Researcher: The target is an archaeal protein with a Phage-Barnase-EndoU-ColicinE5/D-RelE like nuclease 3 domain, and our binder is a nanobody, numbered sequentially along its chain.

Target sequence: MDIVFEINDRRGKKIFLTNKQEKHIITRHSDVKLENVRETIIDPLIIKKDKLDDDLNYYYKYDKIKKEYLLVVVKYLNGKGFILTSFYIKNIRK

Starting nanobody: QVQLVESGGGLVQAEGSLRLSCLVSGDTESAEIMGWYRQAPGKQREFVARITFGDYISYADSVRGRFTISKDNSKKTLYLQMGSLQPEDTAVYYCRLLLDEIYWGQGTQVTVSS

In silico complex, binder last:
Amino acid sequence: MDIVFEINDRRGKKIFLTNKQEKHIITRHSDVKLENVRETIIDPLIIKKDKLDDDLNYYYKYDKIKKEYLLVVVKYLNGKGFILTSFYIKNIRK
Amino acid sequence: QVQLVESGGGLVQAEGSLRLSCLVSGDTESAEIMGWYRQAPGKQREFVARITFGDYISYADSVRGRFTISKDNSKKTLYLQMGSLQPEDTAVYYCRLLLDEIYWGQGTQVTVSS
């Protein structure tokens, strides 16, 4: 397992992006830049928890150039976070 | 507009098997996270299984080893293979799609008799 980057969330938990997940994001969402994924985790506009799936957290940050939000979906397991995917959306989920 | 339609539910004896399907229609090219949830009478809806486009799979502890989630992107279909079914698995099963919004199907009833 190759790690592309590792950062701490606002609680000090380590969040990882693996090479496999990076390839998935870039292949499916070619407009997503890893720098923006990193910045969204470090300085999110808002973090929402999934109401039914306790493991999932949704990080949002506004992109002024695209006029959309970058969503970064993080799965927390055993005190660590793993980035599952990232893509742009027009609105923050309710 | 995205629609999810579950099928494959029914009445089955304990220790039996069922295969649920969820057909996704509409614009779903970025369907990144799909899952199955269930709601038994008088209980809150609960997580069963989740799969990402990149095939990262998670299961609730209560179904691990008995249920298998899978997908067929070409058919836009999510599956749940349920084995070793027990009466406590009786519930309405819903598929869920995480996209620009969260989308739910109408559900399919699974009833497991002893």

What is the site like?

Modeller: The target offers a helical stretch carrying K20, Q21, H24 and R28, strands carrying V73, K75, L84, T85 and F87, and loops carrying H29, D50, L52, D53 and R93. All structures and outcomes here come from a prediction model, and real binding may differ.

Researcher: The starting design is our baseline. Does A to T at position 31, with T to I at 52, reduce predicted affinity?

Modeller: Yes, it reduces it, so the baseline stays. The binder's A31 grazes target R28 in CDR1, and its T52 rests on target L84 in CDR2. The variant has no reliable pose, so its contacts cannot tell us why.

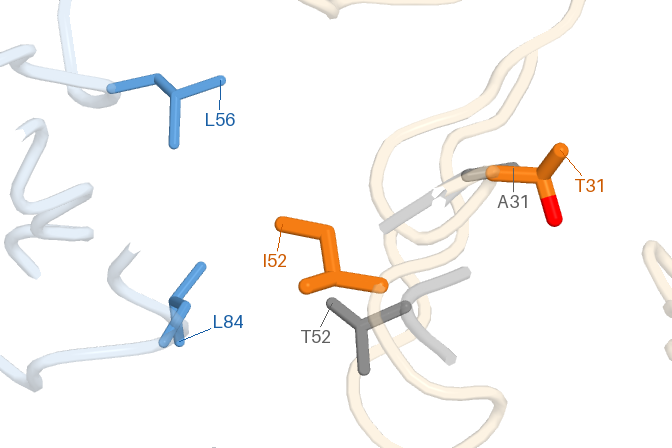
T to I at 52 and A to T at 31 with target L56 and L84; old side chains are gray, new ones orange and target residues blue. The close-ups each come from a single predicted structure, whose polar contacts are dashed; the text follows the consensus of the predictions, so the two can differ.

Researcher: True or false: E to Y at position 32, S to N at 58 and I to T at 102 would boost predicted affinity.

Modeller: False; it stays about level, and none is kept. The binder's E32 hydrogen-bonds to target H24, H29 and T85 and forms a salt bridge with R28. Tyrosine trades these for packing against target V73 and a bond to R93, perhaps an even exchange here. N58 still bonds to target K75, while T102 only brushes target R93.

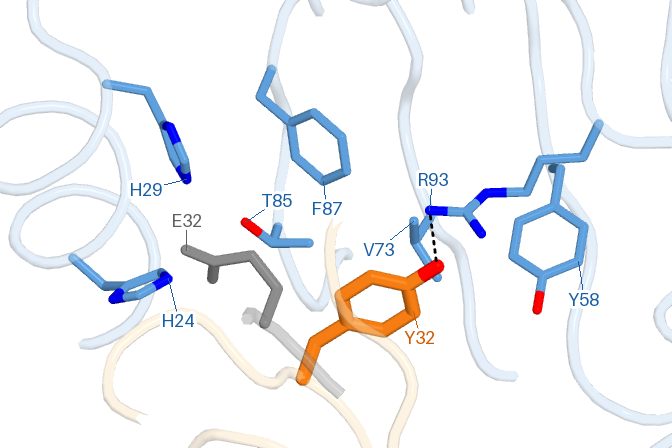
E to Y at 32 with target H24, H29, V73, T85, F87 and R93.

Researcher: What would you expect from A to E at position 31 with F to D at 53?

Modeller: Expect roughly unchanged binding, so the baseline holds. E31 hardly reaches target R28. The binder's new D53 forms a salt bridge with that arginine, where phenylalanine only packed, but the binder's E32 loses its own bridge to it. The charge pair seems simply to change hands.

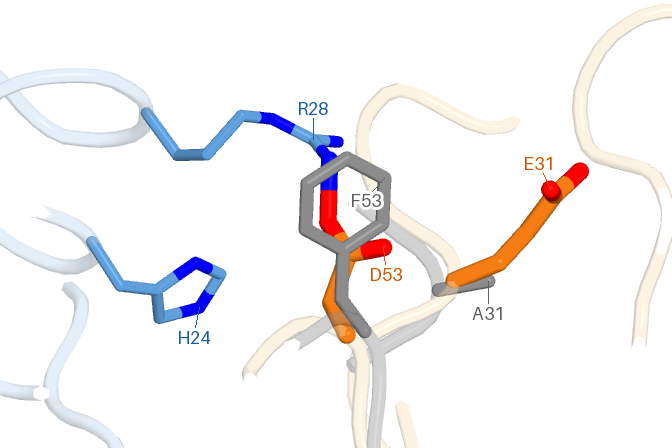
F to D at 53 and A to E at 31 with target H24 and R28.

Researcher: Suppose S to N at position 30 were present. Would this be a poorer binder?

Modeller: No, it is predicted to be about as good, and is not adopted. Serine skims target R28 and H29; the larger asparagine leans on H29, apparently adding little.

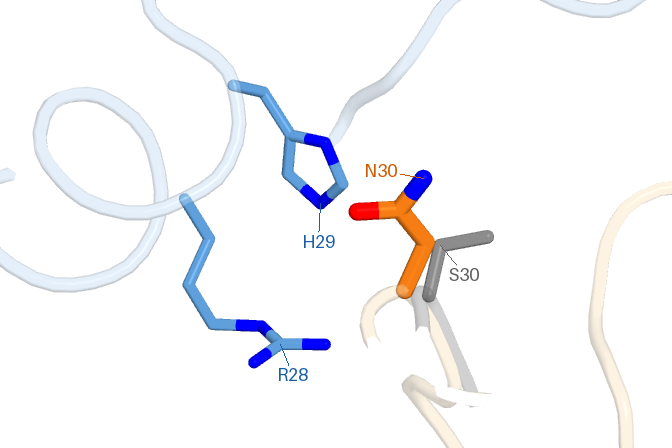
S to N at 30 with target R28 and H29.

Researcher: Would swapping the baseline for Y to D at position 56 improve our hit?

Modeller: Yes, a large predicted improvement, and it becomes the baseline. This CDR2 tyrosine has no lasting contact, whereas aspartate forms a salt bridge with target K75 and sits against L84. The binder's S58 loses its hydrogen bond to K75, but its R50 is also no longer close to that like charge. Giving the lysine an acidic partner probably explains the gain.

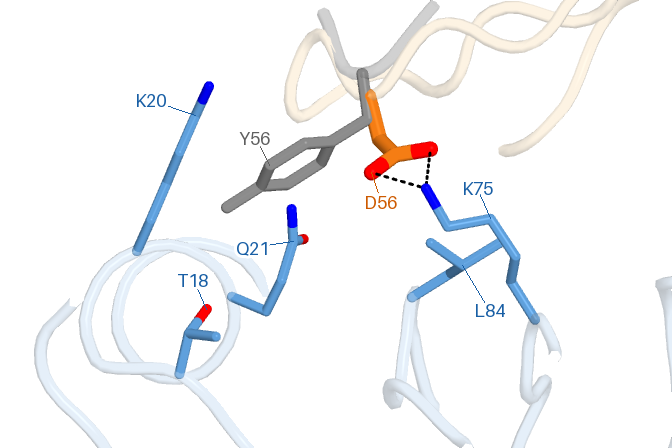
Y to D at 56 with target K20, Q21, K75 and L84.

Researcher: Good or bad for binding: G to S at position 54 with L to A at 99?

Modeller: Good, by prediction, and both enter the baseline. S54 retains glycine's backbone bond to target K20, and adds a hydrogen bond to Q21 and contact with H24. A99 preserves the backbone bond to target R93, which needs no long side chain, and binder A31 gains one to target R28. Serine looks the likelier contributor, but it is not tested alone.

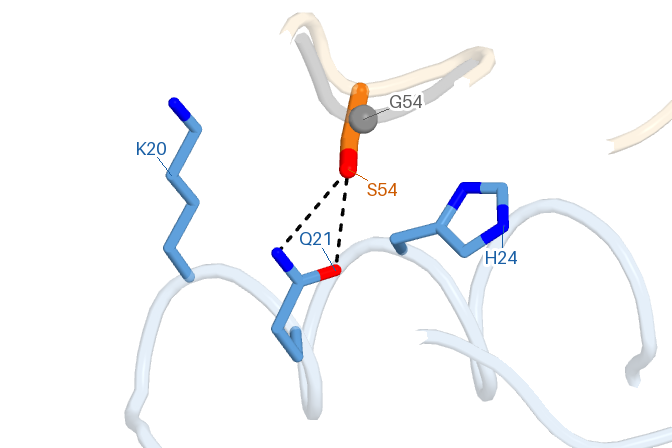
G to S at 54 with target K20, Q21 and H24.

Researcher: Does E to N at position 29, with S to R at 54, reduce predicted affinity?

Modeller: Yes, it does, so neither is kept. N29 holds the same backbone bond to target R28. R54 bonds to target H24 but gives up Q21, and a long cation may sit poorly near target K20. Losing the negative charge at 29 could also matter.

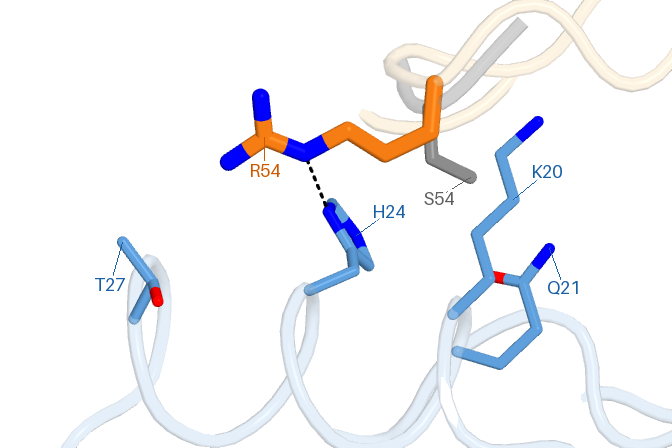
S to R at 54 with target K20, Q21 and H24.

Researcher: True or false: A to L at position 31, E to Y at 32 and S to K at 58 would boost predicted affinity.

Modeller: False; it drops sharply, and the baseline stands. L31 loses the backbone bond to target R28, and Y32 loses the bridge to R28 and the bonds to H24 and T85. K58 reaches target D53, D54 and D55, yet the binder's T52 leaves target L84 and its S54 loses the bond to K20. New charge pairs apparently cannot repay a loosened hold on the helix.

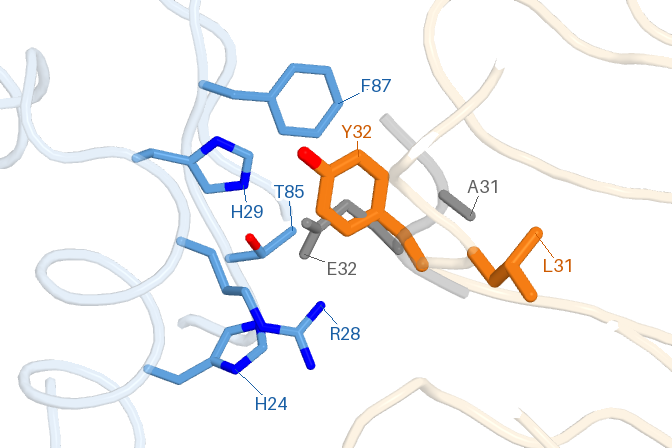
E to Y at 32 and A to L at 31 with target H24, R28, H29, T85 and F87.

Researcher: What would you expect from E to Q at position 32, I to L at 33 and R to L at 50?

Modeller: Expect much weaker binding; all are dropped. Q32 keeps the hydrogen bonds but, being neutral, cannot form the bridge to target R28. L33, like isoleucine, makes only glancing contact. L50 abandons arginine's bridge to target D53 and lies against K75, which loses its pairing with binder D56. The missing charge pairs are a plausible cause.

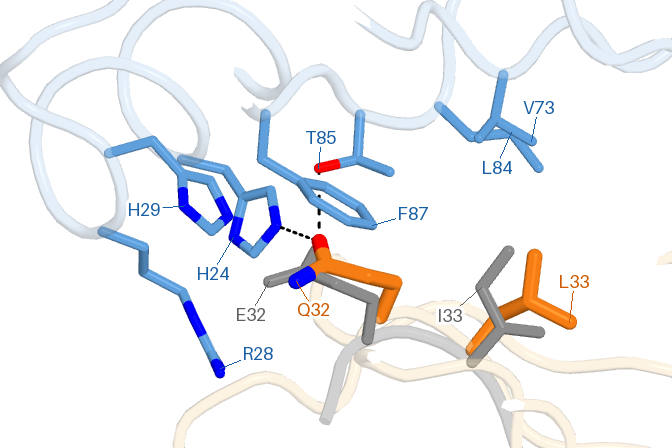
E to Q at 32 and I to L at 33 with target H24, R28, H29, V73, L84, T85 and F87.

Researcher: Suppose E to R at position 101 were present. Would this be a poorer binder?

Modeller: No, about as good in the model, so the baseline stays. Neither side chain at this CDR3 position steadily touches the target, which probably explains why reversing the charge does so little.

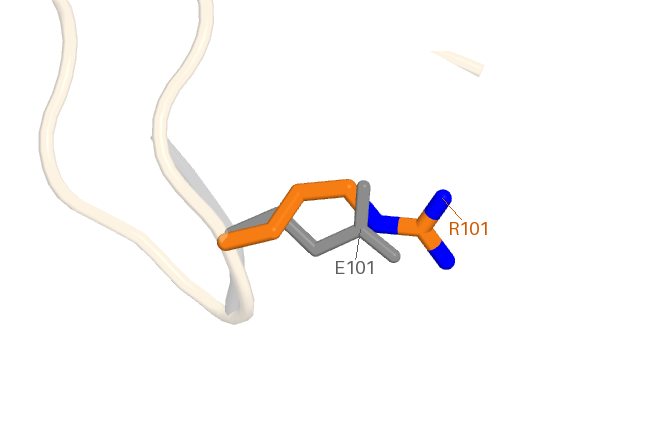
E to R at 101, with no target residue near enough to draw.

Researcher: Would R to T at position 50, T to S at 52 and F to Y at 53 improve our hit?

Modeller: No, a predicted setback, and we keep the baseline. Y53 adds a hydrogen bond to target R28, but the shorter T50 and S52 lose hold of target D53, L56 and L84. The binder's D56 also switches from target K75 to K20. Trimming these side chains seems to unsettle CDR2.

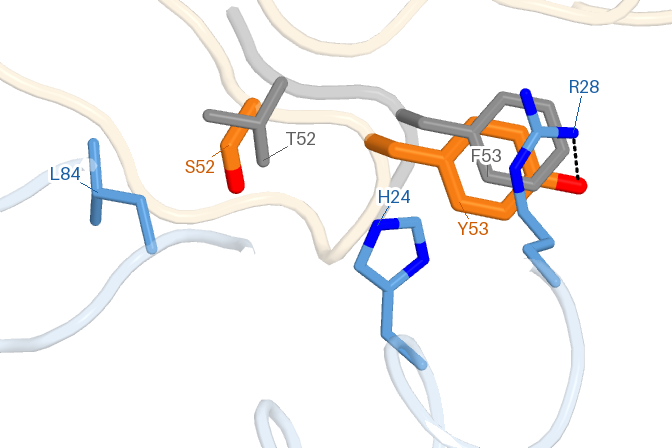
F to Y at 53 and T to S at 52 with target H24, R28 and L84.

Researcher: Good or bad for binding: S to E at position 58?

Modeller: Neither, by prediction, so serine stays. It hardly touches target K75, while glutamate forms a salt bridge with it. However, glutamate also approaches target D55, so attraction and repulsion may cancel.

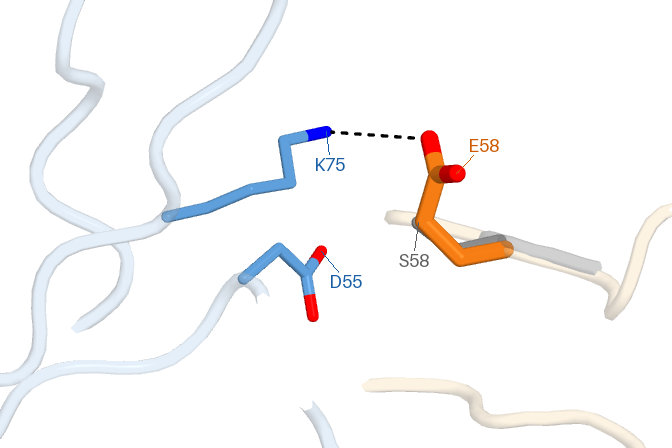
S to E at 58 with target D55 and K75.

Researcher: Does D to N at position 56 reduce predicted affinity?

Modeller: Yes, it reduces it, so aspartate remains. Asparagine has nearly the same shape and still rests on target L84, but offers K75 a hydrogen bond in place of a salt bridge. That is good evidence that the charge itself matters.

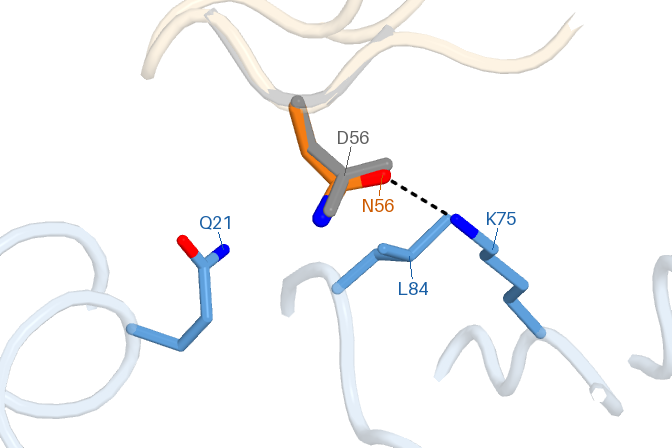
D to N at 56 with target Q21, K75 and L84.

Researcher: True or false: E to Y at position 32, T to S at 52 and S to M at 54 would boost predicted affinity.

Modeller: False; it falls steeply, and none is kept. Y32 turns toward target V73 and R93, leaving glutamate's polar network. S52 loses target L84, and M54 lies against target K20 and Q21 without serine's hydrogen bonds. Tyrosine at 32 is tolerated in an earlier combination, so the cost may come from weakening CDR1 and CDR2 together.

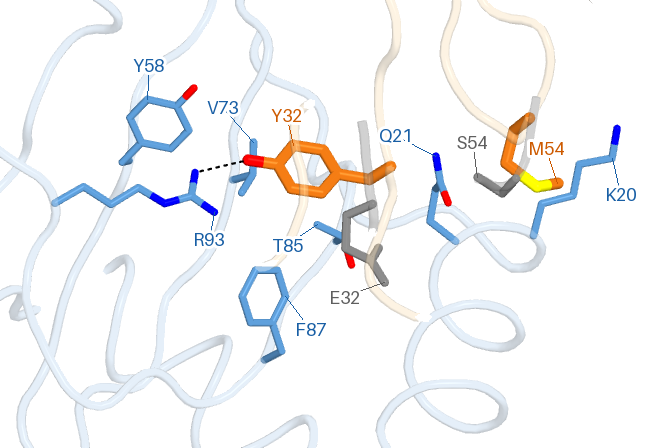
E to Y at 32 and S to M at 54 with target K20, Q21, V73, T85, F87 and R93.

Researcher: What would you expect from F to L at position 53 with I to V at 102?

Modeller: Expect much the same binding, leaving the baseline in place. Leucine covers target H24 and R28 as phenylalanine does, so a ring seems unnecessary. The shorter V102 slips away from target R93, suggesting that isoleucine's contact is worth little.

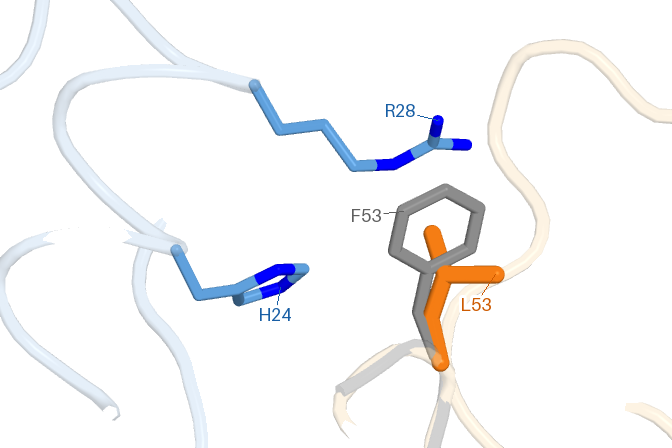
F to L at 53 with target H24 and R28.

Researcher: Suppose A to I at position 31, E to R at 101 and I to D at 102 were present. Would this be a poorer binder?

Modeller: No, a better one by prediction, and all three join the baseline. D102 replaces nonpolar contact with a salt bridge to target R93, although binder R96 now sits near that positive charge too. I31 keeps the backbone bond to target R28, binder I33 settles against target V73, and R101 only grazes target R93. The bridge is a likely contributor, though no variant isolates it.

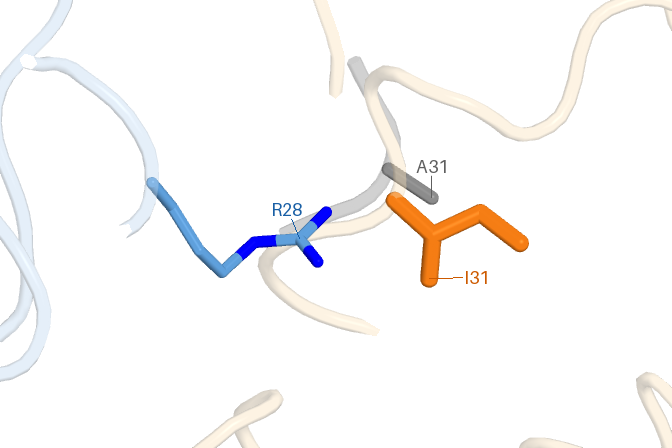
A to I at 31 with target R28.

Researcher: Would I to V at position 33 with D to S at 56 improve our hit?

Modeller: No, a large predicted setback, so both are dropped. The smaller V33 loses target V73, and S56, short and uncharged, scarcely reaches target K75 or L84. Binder S58 bonds to the lysine instead, apparently a poor replacement for the salt bridge.

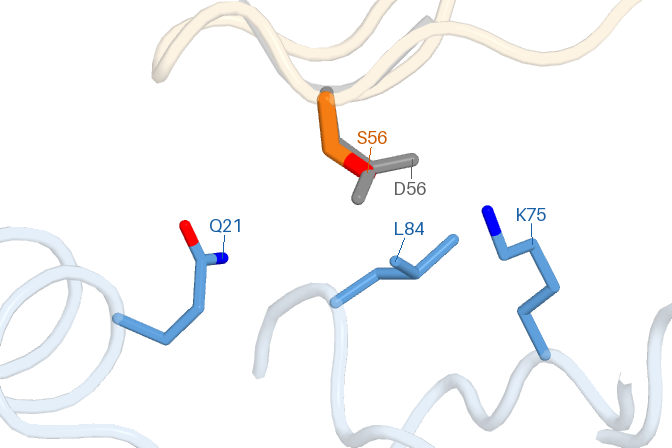
D to S at 56 with target Q21, K75 and L84.

Researcher: Good or bad for binding: L to E at position 98 with D to A at 102?

Modeller: Bad, in the model, and the baseline holds. A102 gives up the bridge to target R93. E98 takes it over, where leucine only packed, but lies near target D50. Position 102 may let an acid reach the arginine without that repulsion.

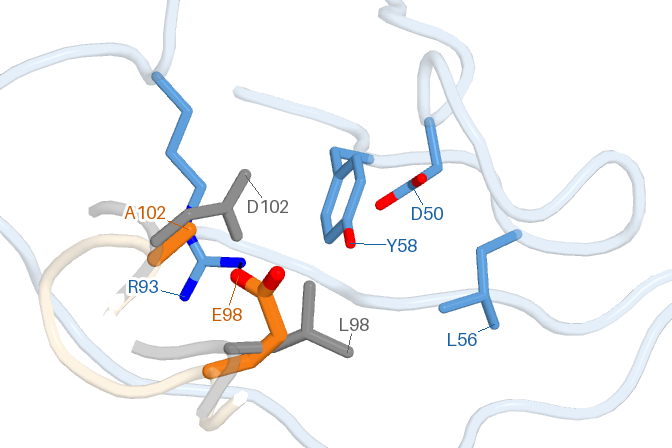
L to E at 98 and D to A at 102 with target D50 and R93.

Researcher: Does R to Y at position 96, with D to Y at 100, reduce predicted affinity?

Modeller: Yes, greatly, so neither is kept. Y96 hydrogen-bonds to target R93 and removes the like-charge pairing, but forfeits the bridge to target D50. Y100 lies against target F87, where aspartate only skimmed I89 and R93. The lost bridge may outweigh these additions, though the substitutions are not separated.

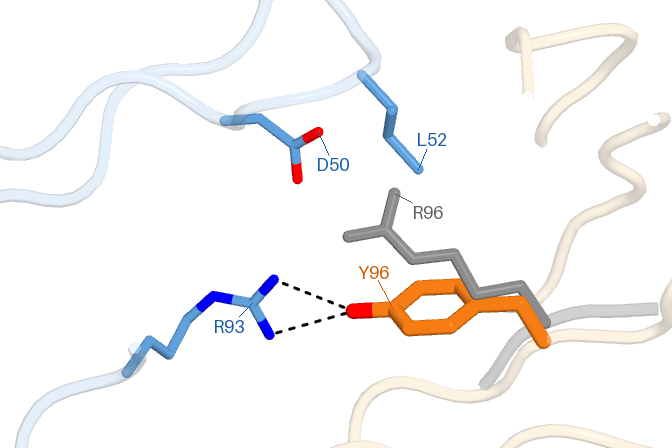
R to Y at 96 with target D50, L52 and R93.

Researcher: Which design comes out best overall?

Modeller: The current baseline, predicted to bind far better than the start, with a confidently modelled interface. It carries I31, S54, D56, A99, R101 and D102.

Final sequence: QVQLVESGGGLVQAEGSLRLSCLVSGDTESIEIMGWYRQAPGKQREFVARITFSDDISYADSVRGRFTISKDNSKKTLYLQMGSLQPEDTAVYYCRLLADRDYWGQGTQVTVSS

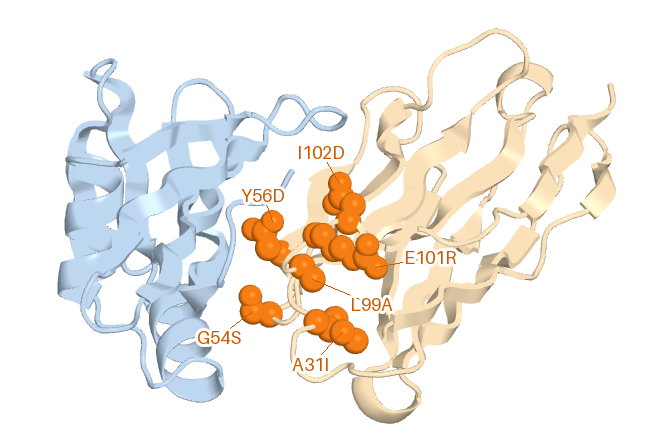
The final complex, with the target pale blue, the binder pale orange and side chains that differ from the start as orange spheres.

Researcher: What does this target want from a binder?

Modeller: The predictions favor well-placed complementary charges. The clearest case is aspartate at binder position 56, facing target K75. With less isolated evidence, they favor binder E32 at target H24, R28, H29 and T85, binder D102 at target R93, and the binder's R50 and R96 at target D53 and D50, respectively.

Around these, they favor small, polar serine at 54, threonine at 52 against target L84, isoleucine at 33 against target V73, and phenylalanine or leucine at 53. Framework Y37 and W104 cover target L52, while binder positions 29, 31 and 99 bond through their backbones.

They argue against neutralizing the paired charges, shortening 50 and 52 together, or putting long side chains at 54. A new salt bridge seems to offer little when it displaces another or brings an acid beside target D50 or D55.